User: A leucine juts from a helix beside two glycines at the centre of this site on the Stage 0 sporulation protein A homolog from Desulfosporosinus. I have a nanobody for it, and both chains are numbered sequentially.

Target: MPSELILVVDDNAGIRGLLKEVLESKGYKVEIAQNGKEAIEKFHKCVPSVVLLDSRMPGMNGVKVAEILKAVSPELPIIMISSYSEQRDIKIAQEKGFVSYSLTKPFDINEINKLLHTFLFHEVD

Starting nanobody: QVQLVESGGGLVQAGGSLRLSCAASGYTSSISGIGWYRQAPGKERELVAGIIFEDGIIYYADSVKGRFTISRDNAKNTVYLQMNSLKPEDTAVYYCAAWVNGYELIRYWGQGTQVTVSS

Folding the sequences together gives this model.
């Protein structure tokens, strides 16, 4: 069966690398992007099933990236990774439908695997 | 360049505890995080725990969650792996790896330390 493709967008190489290693060990295909411009380019080059997106990045912030991607792919699950101080802006983006779920740093990476199962395999209840 | 020195391995009875240390030196400002990996005979090396320094993000493999704890010294150049409730299947060579910035993550490895858990 085809593997699901996850796009990981974060300007922190450690986060990109850890997520890539963990998710690939779970059988996912992973693409990385270090900023918003690259994320949009990678999105057009591949068809990710889920995007893990850092909220605060130099240049284009994550909420703007989410808005752009959702304009093209309204059903795309976008999981935002944010700090506590960004929670209000993330809630607004969720209410507008740009963000599917938010994880606040620090978090356990195993939470991401559970979320991916929910969004990719439609596991309810 | 980055140099890593592991310590704390040894022989322990099942149910016991060990604390592994990973001390980093050299270009430590380039290190984004530290991972603890293990390799048992005839098996592939696996990541068992990791920590990202800037964001405090932590990972544990399912096989060790609740038993192993990764932590960082406030001095910022030493990472520990506290290993509790050890089982014979935890027997392996344990390696720390420095995760170094790059577009793709670059890993620098320590020499490894043997952990042997007897029943």
């Amino acid at each position: 069966m085809p593997s699901e493709l996850i796009l990981v967008v974060d300007d922190n190489a450690g986060i990109r690398g850890l997520l890539k290693e963990v998710l690939e060990s779970k059988g996912y295909k992973v693409e990385i992007a270090q900023n918003g411009k690259e994320a949009i380019e990678k999105f057009h080059k591949c068809v990710p099933s889920v995007v893990l997106l850092d909220s605060r990045m130099p240049g284009m912030n994550g909420v703007k990236v989410a808005e752009i991607l959702k304009a093209v792919s309204p059903e795309l699950p976008i999981i935002m990774i944010s700090s506590y101080s960004e929670q209000r802006d993330i809630k607004i983006a969720q209410e507008k439908g740009f963000v599917s779920y938010s994880l606040t740093k620090p978090f356990d990476i195993n939470e991401i695997n559970k979320l991916l199962h929910t969004f990719l395999f439609h596991e309810v209840d | 360049q980055v140099q890593l020195v592991e310590s704390g391995g040894g022989l322990v009875q099942a149910g016991g505890s060990l604390r592994l240390s990973c001390a980093a030196s050299g270009y430590t400002s380039s290190i984004s995080g530290i991972g603890w990996y293990r390799q048992a005979p005839g098996k592939e090396r696996e990541l068992v725990a990791g920590i990202i320094f800037e964001d405090g993000i932590i990972y544990y493999a399912d096989s060790v969650k609740g038993r192993f704890t990764i932590s960082r010294d406030n001095a910022k150049n030493t990472v520990y792996l506290q290993m509790n409730s050890l089982k014979p299947e935890d027997t392996a060579v344990y390696y720390c790896a420095a995760w170094v910035n790059g577009y793709e993550l670059i890993r620098y490895w320590g020499q490894g330390t043997q952990v042997t858990v007897s029943s």

Model: That is the target's Leu18, beside Gly14 and Gly17, with the charged Glu21 and Lys105 nearby. Every structure and binding effect here is computed, not measured, and may be mistaken.

User: Is the nanobody substitution pair Asn101Trp/Glu104Gln likely to compromise its hold?

Model: Yes, severely, by prediction. In CDR3, Trp101 extends asparagine's contact with target Ala13 to Gly14 and Gly17, while Gln104 loses a faint touch on Ile32. The binder's Asp55 loses its salt bridge to target Lys105, so the bulky ring may shift the fit.

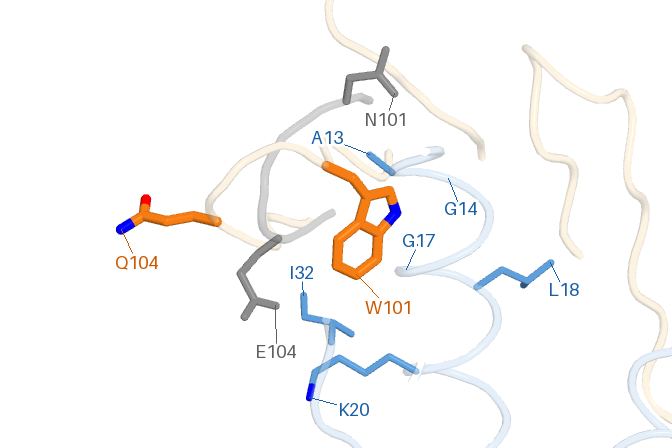
Asn101Trp/Glu104Gln near target Ala13, Gly14 and Gly17, with old side chains gray, new ones orange and target residues blue. Here and below, any dashes link polar atoms that lie close in one sampled model; some don't hold up in repeat predictions, and the text doesn't count them.

User: Any binding benefit from Ile57Thr/Tyr59Gly?

Model: None; it's a major predicted liability, with no reliable docking. These CDR2 positions normally cover target Ile15, Leu18, Val22, Phe107 and Ile109. Shrinking both probably leaves that hydrophobic patch bare.

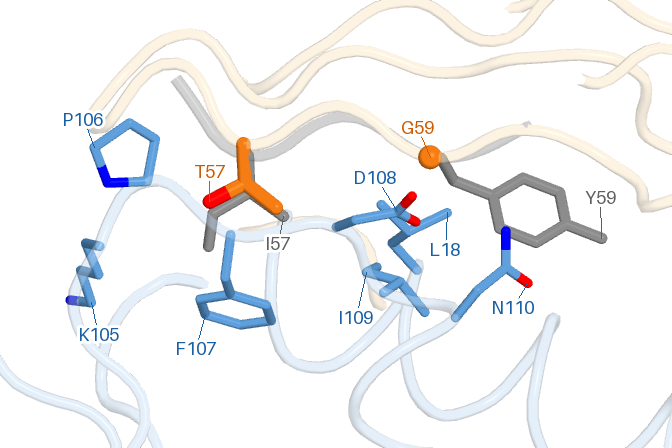
Ile57Thr/Tyr59Gly overlaid on the lead's pose, near target Leu18, Phe107 and Ile109.

User: Does Ile52Tyr/Asn101Trp push affinity up or down?

Model: Far down, the prediction says, and no convincing complex forms. The binder's Ile52 rests against target Gly14, Ile15 and Leu18, and Asn101 against Ala13. Two aromatic rings may not fit so near the helix.

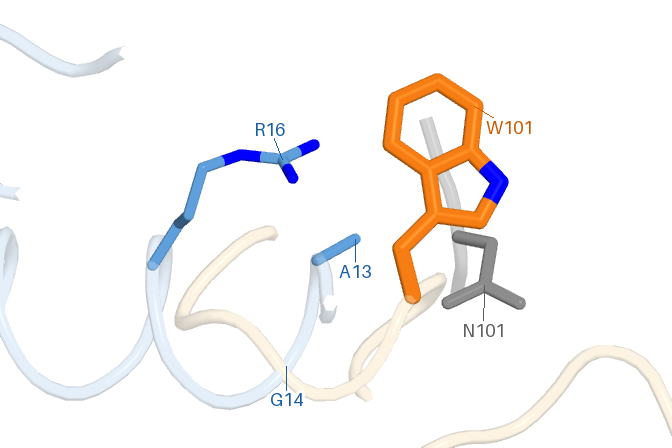
Asn101Trp overlaid on the lead's pose, near target Ala13, Gly14 and Arg16.

User: What's the binding outcome of Asp55Ser/Ile57Arg?

Model: A large predicted reduction, with the pose uncertain. Serine cannot keep Asp55's salt bridge to target Lys105, and arginine brings charge to where Ile57 meets target Ile15, Phe107 and Ile109. Either could be responsible.

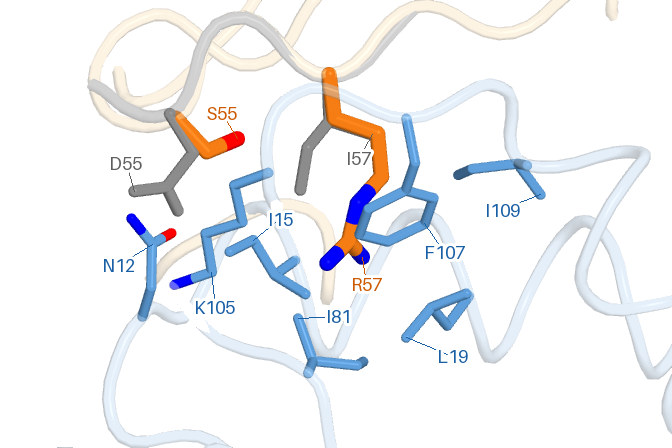
Asp55Ser/Ile57Arg overlaid on the lead's pose, near target Ile15, Lys105 and Phe107.

User: Does Gly56Asn/Arg107Lys leave binding intact?

Model: Yes, and it's predicted to improve it. Asn56 in CDR2 only grazes target Pro106, as glycine does, and Lys107 in CDR3 keeps arginine's salt bridge to target Glu21. The binder's Leu105 gains target Ile32, but other contacts lapse, leaving the improvement unexplained. This mutant becomes the current lead.

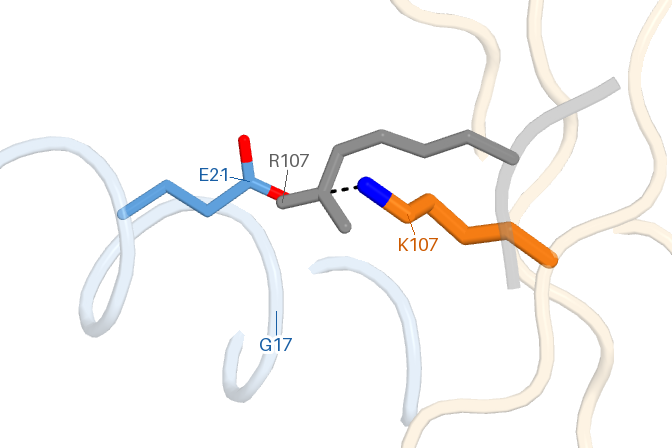
Arg107Lys near target Gly17 and Glu21.

User: Is Ile57Phe/Lys107Asn a gain or a loss?

Model: A loss, as modelled. Phe57 keeps isoleucine's contacts and adds target Leu18 and Ile109, but neutral Asn107 gives up the bridge to target Glu21. The extra packing may not repay the lost charge pair.

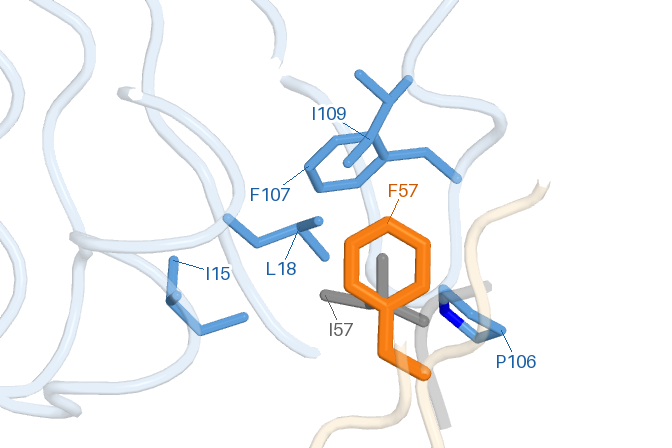
Ile57Phe among target Ile15, Leu18, Pro106, Phe107 and Ile109.

User: Would Ile57Ser/Gly102Asp compromise the hold?

Model: Yes, badly, in a prediction that finds no dependable pose. Small, polar serine is probably a poor replacement for Ile57 against target Ile15, Pro106 and Phe107. Aspartate may also constrain CDR3, where Gly102 brushes target Arg16 and Gln34.

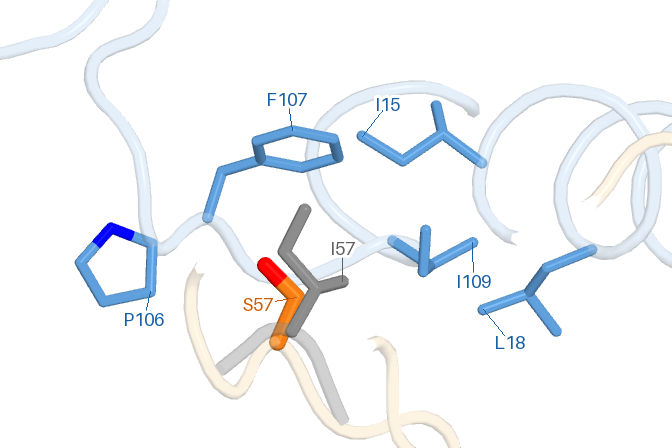
Ile57Ser overlaid on the lead's pose, near target Ile15, Pro106 and Phe107.

User: Does binding benefit from Ser32Gly/Leu105Lys?

Model: No, it's a predicted liability. Gly32 in CDR1 loses serine's hydrogen bond to the backbone of target Gly14. Lys105 in CDR3 abandons leucine's packing against target Gly17, Lys20 and Ile32, perhaps because its charge prefers water. The binder's Lys107 also lets go of Glu21.

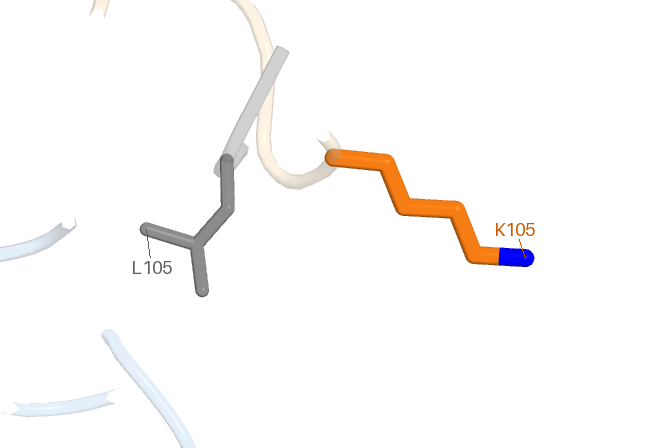
Leu105Lys with the old binder overlaid on the new pose, and no target residue near enough to draw.

User: In your opinion, which way does Ser32Ile/Tyr103Phe move affinity?

Model: Down, by prediction. The binder's Ile32 trades serine's hydrogen bond for packing on target Ala13 and Gly14. Phe103 meets target Gln34 more closely than tyrosine does, and its backbone bonds to Arg16. However, the binder's Trp99 loses both helix glycines and Asn101 its bond to Ala13, suggesting that CDR3 is displaced.

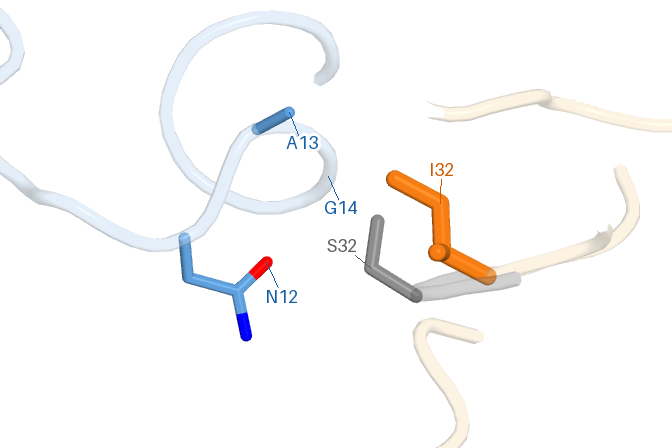
Ser32Ile near target Asn12, Ala13 and Gly14.

User: What's the outcome of Ile52Val/Tyr103Pro?

Model: A predicted improvement. The shorter Val52 keeps target Gly14 and Ile15 but releases Leu18. Where Tyr103 hardly reaches target Gln34, Pro103 makes a backbone hydrogen bond to it. Proline may steady CDR3 and valine may ease crowding, though neither is tested alone. This is now the current lead.

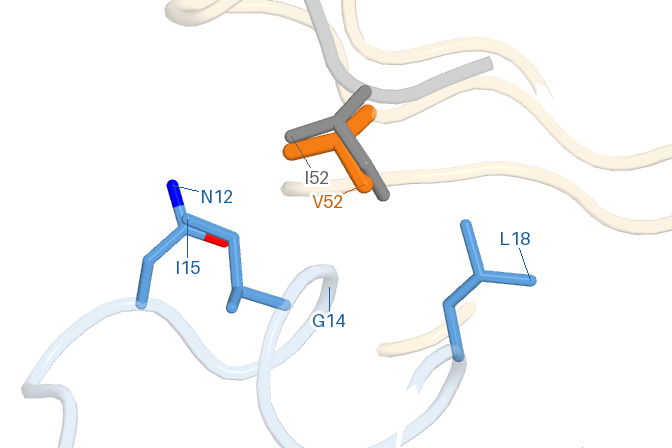
Ile52Val near target Gly14, Ile15 and Leu18.

User: Is binding intact after Ser32Ala/Asn101Gln?

Model: Yes, predicted binding is essentially untouched. Ala32 swaps the hydrogen bond to target Gly14 for contact with Ala13, so that bond seems dispensable. Gln101 preserves asparagine's bond to the Ala13 backbone and adds packing there and on target Asn12. The current lead stays.

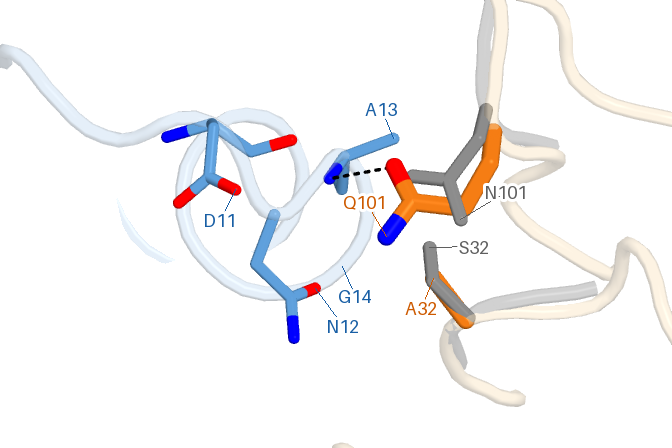
Ser32Ala/Asn101Gln near target Asn12, Ala13 and Gly14.

User: Would you call Ser32Gln/Val52Leu a gain or a loss?

Model: A heavy predicted loss. Gln32 forfeits serine's hydrogen bond and merely skims the target. Leu52 reaches target Leu18, unlike valine, but the binder's Ile57 slips off Pro106. Longer side chains may be too much this close to target Gly14.

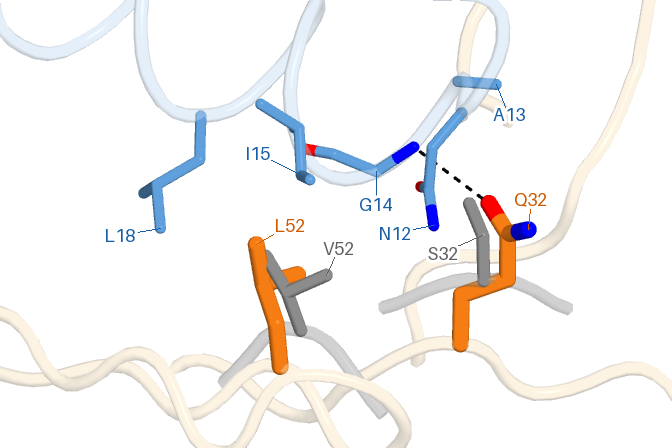
Ser32Gln/Val52Leu near target Gly14, Ile15 and Leu18.

User: Is Asn101Leu/Lys107Arg likely to loosen the hold?

Model: Yes, greatly, as modelled. Leucine's side chain cannot replace Asn101's hydrogen bond to target Ala13, and the binder's Ser32 loses its bond to Gly14 too. Arg107 still pairs with target Glu21, so the lost bonds are plausible causes, though this also undoes part of an earlier gain.

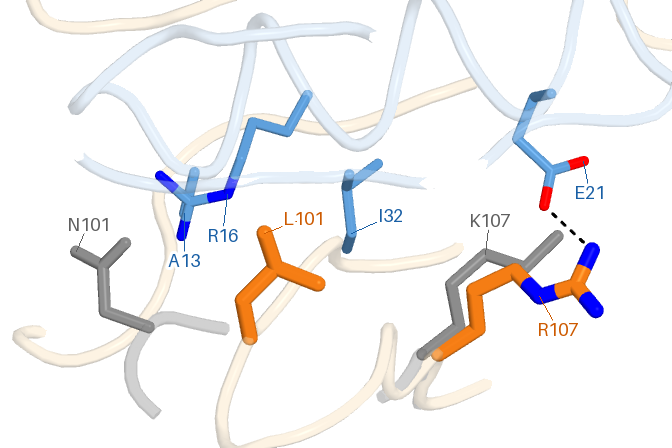
Asn101Leu/Lys107Arg near target Ala13 and Glu21, with the old binder overlaid on the new pose.

User: Any benefit from Asn56Tyr/Tyr59Gln?

Model: None; binding is expected to weaken. Position 56 still only skims target Pro106, and Gln59 meets target Leu18, Val22 and Ile109 just as tyrosine does. The contacts don't explain the drop, though a polar amide may suit that patch less than a ring.

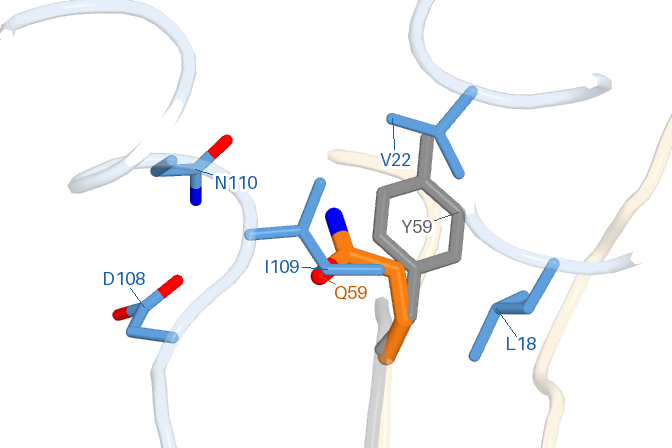
Tyr59Gln near target Leu18, Val22 and Ile109.

User: Does affinity go up or down with Asn56Gln/Tyr59Leu?

Model: Sharply down, by prediction. Gln56 stays at the fringe, by target Pro106. Leu59 keeps target Leu18 and Ile109 but falls short of Val22, and the binder's Ile57 loses Pro106. Hydrophobicity without tyrosine's reach and flat shape seems insufficient.

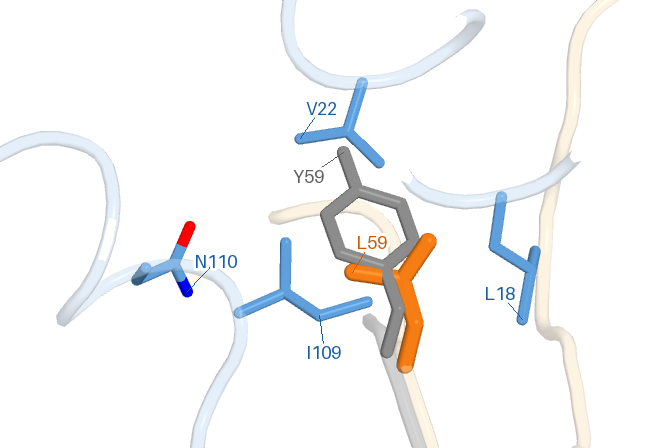
Tyr59Leu near target Leu18, Val22 and Ile109.

User: What does Gly50Arg/Leu105Ile do to binding?

Model: The prediction is a steep reduction, with no trustworthy pose. Gly50 in CDR2 lies just off target Leu18, probably leaving little room for a long, charged arginine. Isoleucine's branching could also disturb Leu105's fit on target Ala13, Gly17 and Ile32.

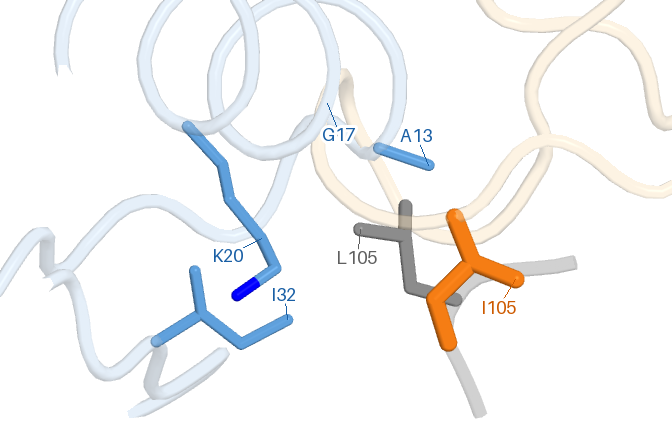
Leu105Ile overlaid on the lead's pose, near target Ala13, Gly17 and Ile32.

User: Does Tyr59Leu/Lys107Gly leave binding intact?

Model: No, it's predicted to impair binding severely, and the docking is unsettled. The mutant removes both the ring over target Leu18, Val22 and Ile109 and the charge facing target Glu21, probably weakening two anchors together.

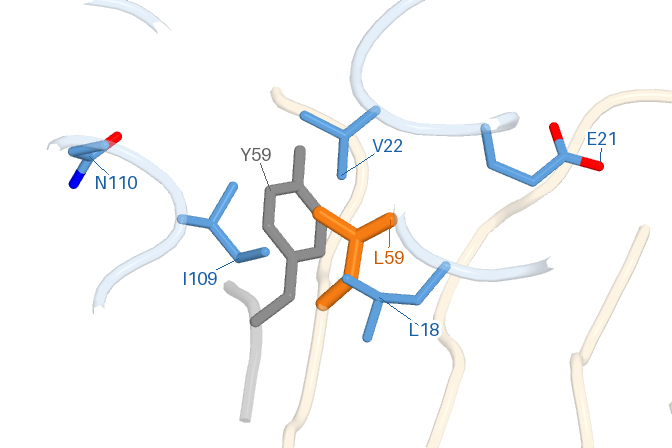
Tyr59Leu near target Leu18, Val22 and Ile109.

User: Which design comes out best, and what does this target want?

Model: The best carries Ile52Val/Gly56Asn/Tyr103Pro/Arg107Lys. It is predicted to bind far better than the start, with a confidently modelled interface.

Final nanobody: QVQLVESGGGLVQAGGSLRLSCAASGYTSSISGIGWYRQAPGKERELVAGIVFEDNIIYYADSVKGRFTISRDNAKNTVYLQMNSLKPEDTAVYYCAAWVNGPELIKYWGQGTQVTVSS

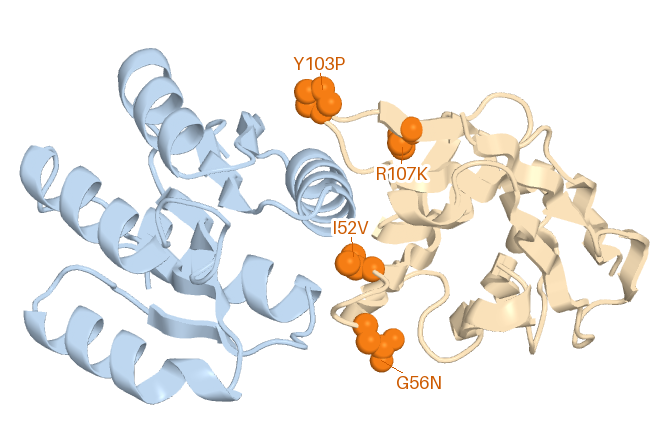
The whole final complex, with the target pale blue, the binder pale orange and side chains that differ from the start as orange spheres.

Model: Substitutions come in pairs throughout, so individual roles are inferred. The predictions favor hydrophobic coverage of target Ile15, Leu18, Val22, Phe107 and Ile109 by the binder's Ile57 and aromatic Tyr59, with Trp99 and Leu105 lying against the helix around Gly17. They also favor complementary charges: binder Asp55 opposite target Lys105, and binder Lys107 opposite Glu21, which framework Tyr37 also hydrogen-bonds.

Near target Ala13 and Gly14, they favor modest side chains on the binder: serine or alanine at 32, valine at 52, and an amide at 101 to bond with the target backbone. Pro103 appears to suit the edge by target Gln34.

They disfavor bulk at binder positions 32, 50, 52 and 101, polar or charged replacements at 57, 59 and 105, and losing either the ring at 59 or the positive charge at 107. Extra contacts alone do not promise better predicted binding.